Designing an antibody against a cofactor biosynthesis domain

The target is a dinitrogenase iron-molybdenum cofactor biosynthesis domain-containing protein from Eubacteriales, and the starting design is an antibody Fv. All structures and binding outcomes here are computed, and none is measured.

Target sequence: MKIAIPYADGLVFQHFNEASLFKIYTVDDFDILSSGLVTISQGTPAQTAESLREQGVNVVICGNIGVASLLNLQDAKIQVMGGAYGEADAQVESFLNGQLHFETKESRREQKDGESNGNVSACGSTQCF

Starting design: VH: QVQLQHSGGGLEQPGGSLRISCAASGFTIESLMDSWVRQAPGKGLQWVSTIHLILGKTHYADSVRGRFTVSRDTSKNMVYLQMNSLRVEDTALYYCVKKYYDLEFWGQGTLVTVSS VL: DIQMTQSPATLSVSPGETVTLSCRASQSVKHNVAWYRHKAGQAPMILVSGASNRESGAPARFSGSGYGTEFTLTITSLQSEDFAVYYCLQDYSRPWTFGQGTKVEVK

Residues are numbered sequentially along each chain. The Fv sits over a target helix bearing Phe95, Leu96 and Asn97, and the loop that follows it. Heavy-chain CDR-H2 covers the target's Met1, Phe30, Phe95 and Leu96, with heavy-chain His52 hydrogen bonding to the Phe95 backbone. CDR-H1 and CDR-H3 meet the loop, while light-chain CDR-L3 approaches the target's Leu96 and Asn97. Each candidate is made from the current lead, initially this design, and compared with it.

Candidate 1. Heavy-chain Ile29Met/Ile54Arg changes a CDR-H1 residue touching target Gln127 and a CDR-H2 residue resting on target Gln79 and Phe95. For this variant, predicted affinity declines sharply. No reliable pose emerges. A charged arginine may suit the phenylalanine surface poorly, but the two mutations cannot be separated.

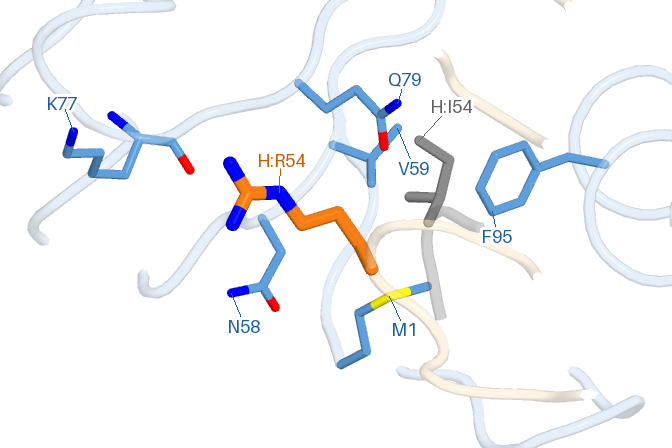
Heavy-chain Ile54Arg near target Gln79 and Phe95, with the old side chain gray, the new one orange and target residues blue. Throughout, dashed lines are the polar contacts of just the one model drawn; the discussion ignores those that don't recur across predictions.

Candidate 2. Heavy-chain Leu32Val comes with light-chain Arg94Thr. The leucine lies against target Phe95 and Gly98, while the arginine meets target Phe30 and hydrogen bonds to the Leu96 backbone. Modelled recognition of the target is far poorer than in the current lead. The binding geometry is uncertain, though both replacements are shorter and may fail to reach their partners.

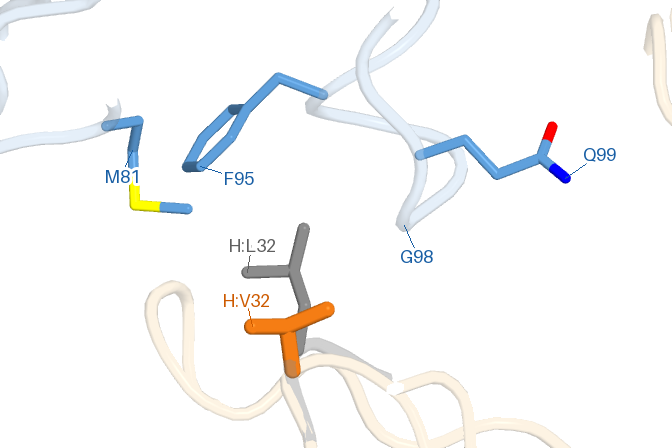
Heavy-chain Leu32Val, laid onto the earlier design's pose, near target Phe95 and Gly98.

Candidate 3. Light-chain Lys30Arg/Asn32Lys alters CDR-L1, where the lysine grazes target Glu93 and the asparagine grazes target Asn97. With the current lead as the baseline, the pair raises predicted affinity. Light-chain Arg30 forms a salt bridge with Glu93, and light-chain Lys32 lightly touches the same glutamate. Positive charge around this acidic helix residue plausibly helps. Both mutations are carried forward.

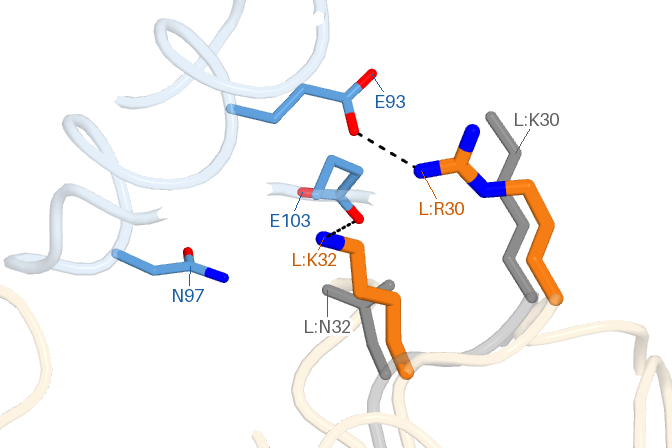
Light-chain Lys30Arg/Asn32Lys with target Glu93 and Asn97.

Candidate 4. Heavy-chain Lys99Ser replaces a CDR-H3 lysine that hydrogen bonds to the target's Asn97 backbone and lies along Gln99. The variant is expected to bind much less strongly than the current lead. It finds no dependable placement. Serine is probably too short to reach the backbone at the end of the helix, and it also gives up the positive charge.

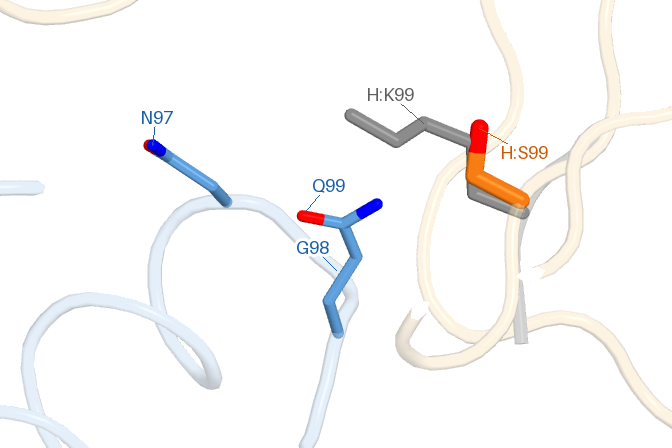
Heavy-chain Lys99Ser, laid onto the earlier design's pose, beside target Asn97, Gly98 and Gln99.

Candidate 5. Heavy-chain Lys99Arg changes the same lysine, with its contacts to target Asn97 and Gln99. Computed affinity improves greatly. Arginine keeps these contacts and adds packing against target Gly98, while heavy-chain Tyr101 gains packing on target Gly82. Together with the serine result, this suggests a preference for a long, positive hydrogen bond donor, with the flat guanidinium group offering more surface. This becomes the current lead.

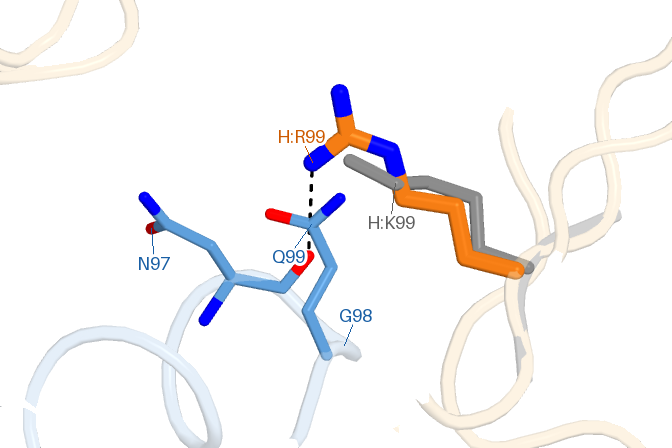
Heavy-chain Lys99Arg beside target Asn97, Gly98 and Gln99.

Candidate 6. Heavy-chain Tyr101Thr is paired with light-chain Arg94Phe. The tyrosine nestles among target Met81, Gly82, Leu100, Phe102 and Cys123, hydrogen bonding to the Gly82 and Leu100 backbones. The arginine contacts target Phe30 and the Leu96 backbone. Predicted recognition is much poorer than in the current lead, and the complex cannot be modelled with confidence. Threonine presumably leaves the tyrosine's space unfilled, and a phenylalanine side chain cannot donate the arginine's hydrogen bond.

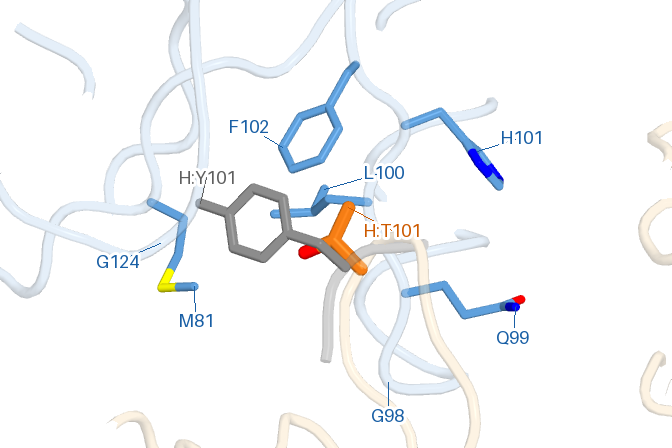
Heavy-chain Tyr101Thr, laid onto the earlier design's pose, near target Met81, Leu100 and Phe102.

Candidate 7. Heavy-chain Leu32His replaces a leucine now seated against target Met81, Gly98 and Gln99. Relative to the current lead, it lowers predicted affinity steeply. No convincing pose results. Since the mutation comes alone, the position itself is implicated: a rigid, polar ring seems a poor substitute for leucine's shape and hydrophobicity.

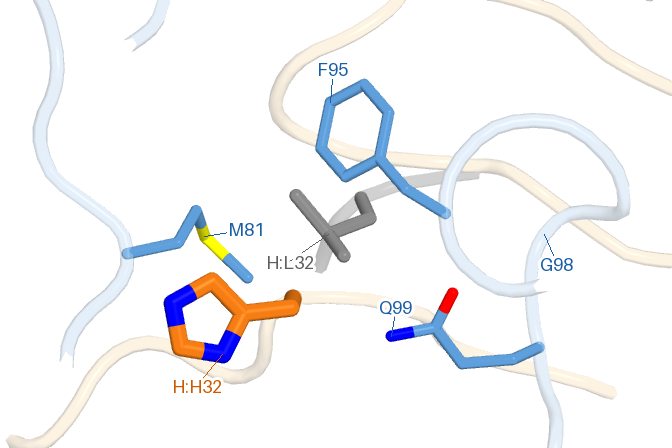
Heavy-chain Leu32His near target Met81, Gly98 and Gln99.

Candidate 8. Heavy-chain Leu55Tyr accompanies light-chain Asp91Ser. The leucine contacts target Met1, Phe30 and Leu96, and the aspartate hydrogen bonds through its own backbone to target Asn97. In the model, this variant seems to bind far less strongly than the current lead. Its placement is unresolved. Tyrosine may crowd the hydrophobic patch, although the serine could also contribute.

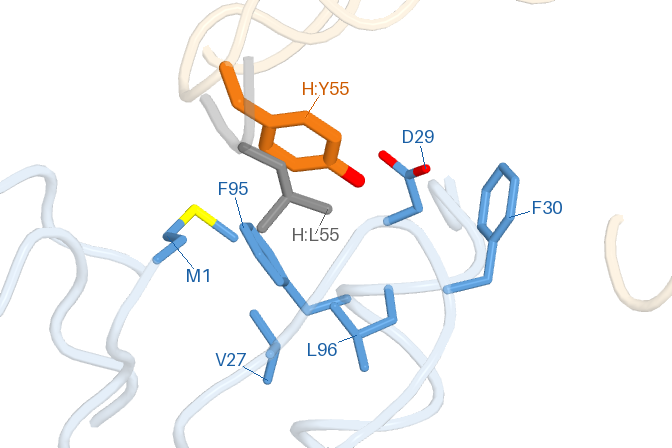
Heavy-chain Leu55Tyr among target Met1, Phe30 and Leu96.

Candidate 9. Heavy-chain Tyr100Pro/Leu103Gly changes CDR-H3 residues with little direct contact: the tyrosine only brushes target Gly98, and the leucine has no steady partner. Predicted affinity declines markedly. The new residues make similarly little contact, but heavy-chain Asp102 loses its backbone hydrogen bond with target Leu100, and heavy-chain Leu32 and Tyr101 lose some packing. Gains elsewhere, including a salt bridge from heavy-chain Lys57 to target Asp29, do not compensate. Proline and glycine probably disturb the loop's shape.

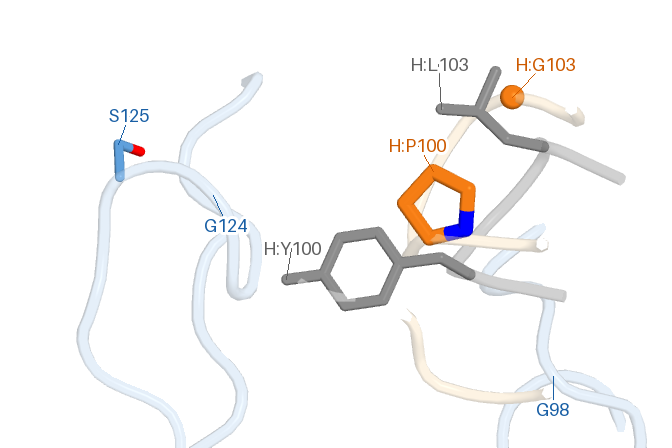
Heavy-chain Tyr100Pro/Leu103Gly with target Gly98, Gly124 and Ser125.

Candidate 10. Heavy-chain Ile54Trp/Leu55Glu replaces neighbors that together cover target Met1, Phe30, Gln79, Phe95 and Leu96. Computed recognition is far poorer than in the current lead. With no trustworthy pose, we can only infer that tryptophan is too bulky, or that glutamate is unwelcome on a hydrophobic surface near the target's Asp29.

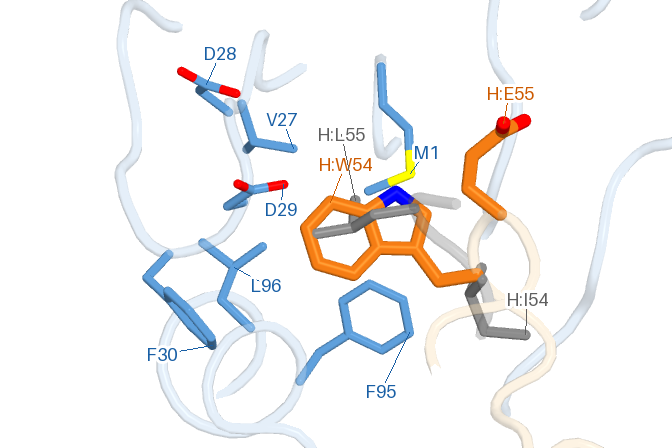
Heavy-chain Ile54Trp/Leu55Glu near target Met1, Asp29, Phe30, Phe95 and Leu96.

Candidate 11. Heavy-chain Glu30Gln, at a position with no steady contact, joins light-chain Asp91Tyr, where the backbone bonds to target Asn97. Against the current lead, the pair lowers modelled affinity considerably. The glutamine grazes target Gln127, and the tyrosine skims Asn97 and Gln99 without the backbone bond. Light-chain Arg94 gains a hydrogen bond to Asn97, but heavy-chain Leu32 and Arg99 lose packing. The large ring may be displacing the interface.

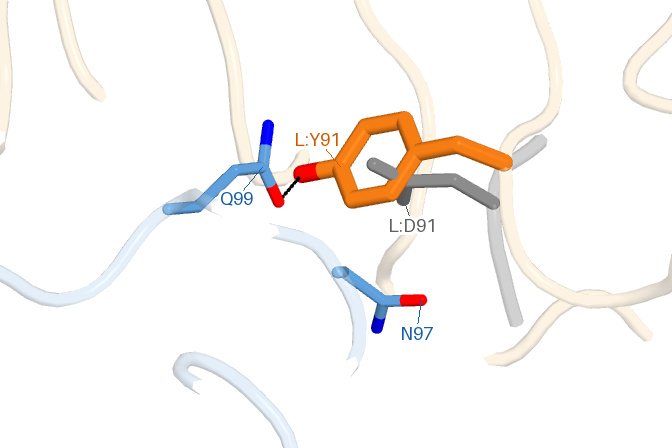
Light-chain Asp91Tyr beside target Asn97 and Gln99.

Candidate 12. Light-chain Glu55Lys/Asp91Glu changes a CDR-L2 residue with no stable target contact and the aspartate whose backbone bonds to target Asn97. This variant is predicted to bind more strongly than the current lead. Light-chain Glu91 preserves the bond, and light-chain Lys55 just reaches target Gln99. Heavy-chain Leu32 gains packing on target Leu100, and heavy-chain Asp102 gains a hydrogen bond to target His101. The benefit may be indirect and cannot be assigned to either mutation. Both are carried forward.

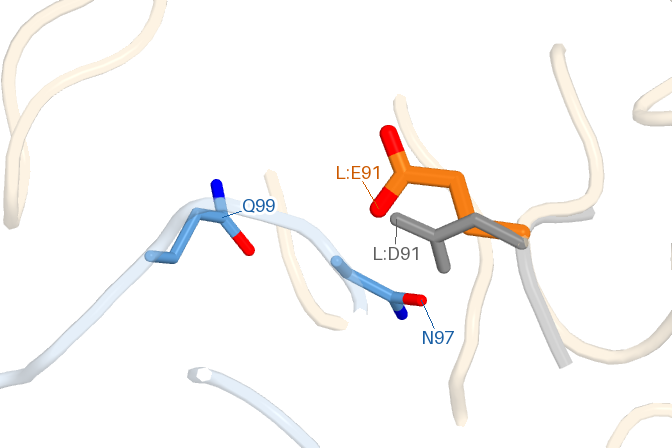
Light-chain Asp91Glu beside target Asn97 and Gln99.

Candidate 13. Heavy-chain Asp102Ser comes with light-chain Arg94Lys. The aspartate hydrogen bonds with target His101 and the Leu100 backbone and rests on Phe102, while the arginine rests on target Phe30. Expected affinity declines sharply. The phenylalanine contacts survive, but the hydrogen bonds vanish, and heavy-chain Leu32 loses target Gln99 and Leu100. A looser hold on the target loop is a likely cause, though the lysine may share responsibility.

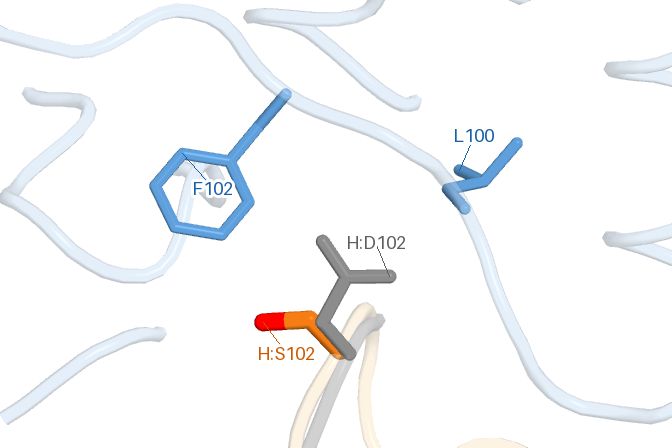
Heavy-chain Asp102Ser near target Leu100 and Phe102, with the old binder laid onto the new pose.

Candidate 14. Heavy-chain Leu55Met/Thr58Phe changes the leucine now touching target Met1, Phe30, Phe95 and Leu96, and a threonine that brushes target Asp29 and Phe30. Predicted recognition is poorer than in the current lead. Methionine keeps the leucine's contacts except Phe30, which the new phenylalanine only grazes, and heavy-chain Lys57 loses target Asp29. Branched leucine may fill this patch better than methionine does.

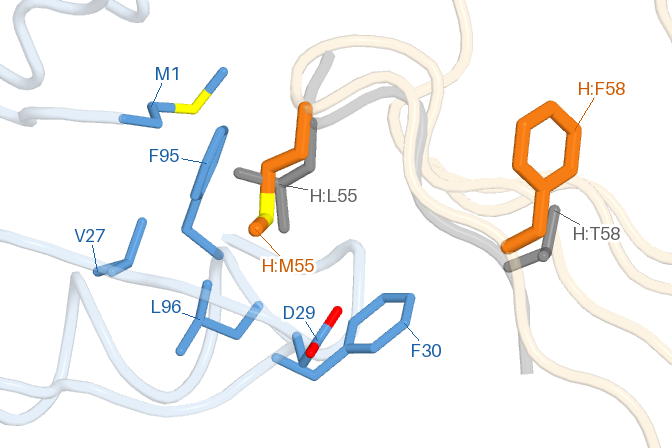
Heavy-chain Leu55Met/Thr58Phe with target Met1, Asp29, Phe30, Phe95 and Leu96.

Candidate 15. Heavy-chain Tyr101Leu/Asp102His replaces the CDR-H3 pair that engages target Met81, Gly82 and Leu100 through Phe102. Compared with the current lead, it lowers computed affinity. Leucine retains the backbone bond with Leu100 and packing on Phe102, but loses Met81 and Gly82. Histidine makes only glancing contacts, without the aspartate's hydrogen bonds. Both losses plausibly contribute.

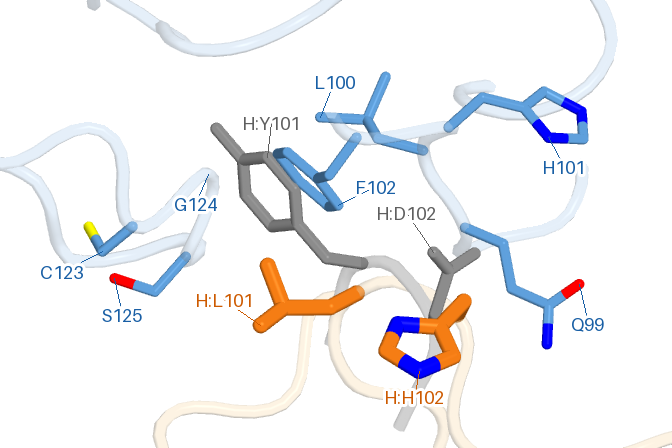
Heavy-chain Tyr101Leu/Asp102His near target Gln99, Leu100, His101 and Phe102.

The best design overall is candidate 12, which combines heavy-chain Lys99Arg with light-chain Lys30Arg/Asn32Lys/Glu55Lys/Asp91Glu. It is predicted to bind far better than the starting design, with a confidently modelled interface in which light-chain Arg30 and Lys32 both form salt bridges with target Glu93.

Final design: VH: QVQLQHSGGGLEQPGGSLRISCAASGFTIESLMDSWVRQAPGKGLQWVSTIHLILGKTHYADSVRGRFTVSRDTSKNMVYLQMNSLRVEDTALYYCVKRYYDLEFWGQGTLVTVSS VL: DIQMTQSPATLSVSPGETVTLSCRASQSVRHKVAWYRHKAGQAPMILVSGASNRKSGAPARFSGSGYGTEFTLTITSLQSEDFAVYYCLQEYSRPWTFGQGTKVEVK

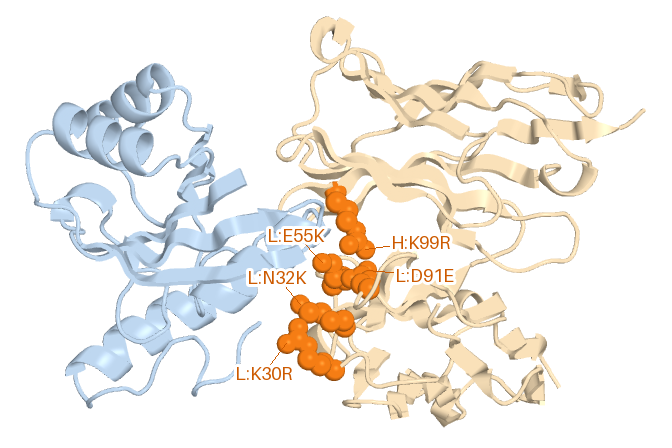
The final complex, with the target pale blue, the binder pale orange and side chains that differ from the start as orange spheres.

What does this target want? The predictions favor arginine at heavy-chain 99, reaching the target's Asn97 backbone, and leucine at heavy-chain 32, against its Met81 and the adjoining loop. These are the positions tested by single mutations. Paired mutations suggest keeping aliphatic heavy-chain Ile54 and Leu55 on the hydrophobic patch around target Phe95, and heavy-chain Tyr101 and Asp102 for packing and hydrogen bonds along target residues 100 to 102. They also favor positive residues at light-chain 30 and 32 facing target Glu93, an acidic residue at light-chain 91, and arginine at light-chain 94. Heavy-chain His52 and light-chain Trp96 contact the helix but remain untested. The predictions argue against shortening the side chains that reach the target, putting bulk or charge on the hydrophobic patch, and introducing proline and glycine into CDR-H3, even where direct contact is slight.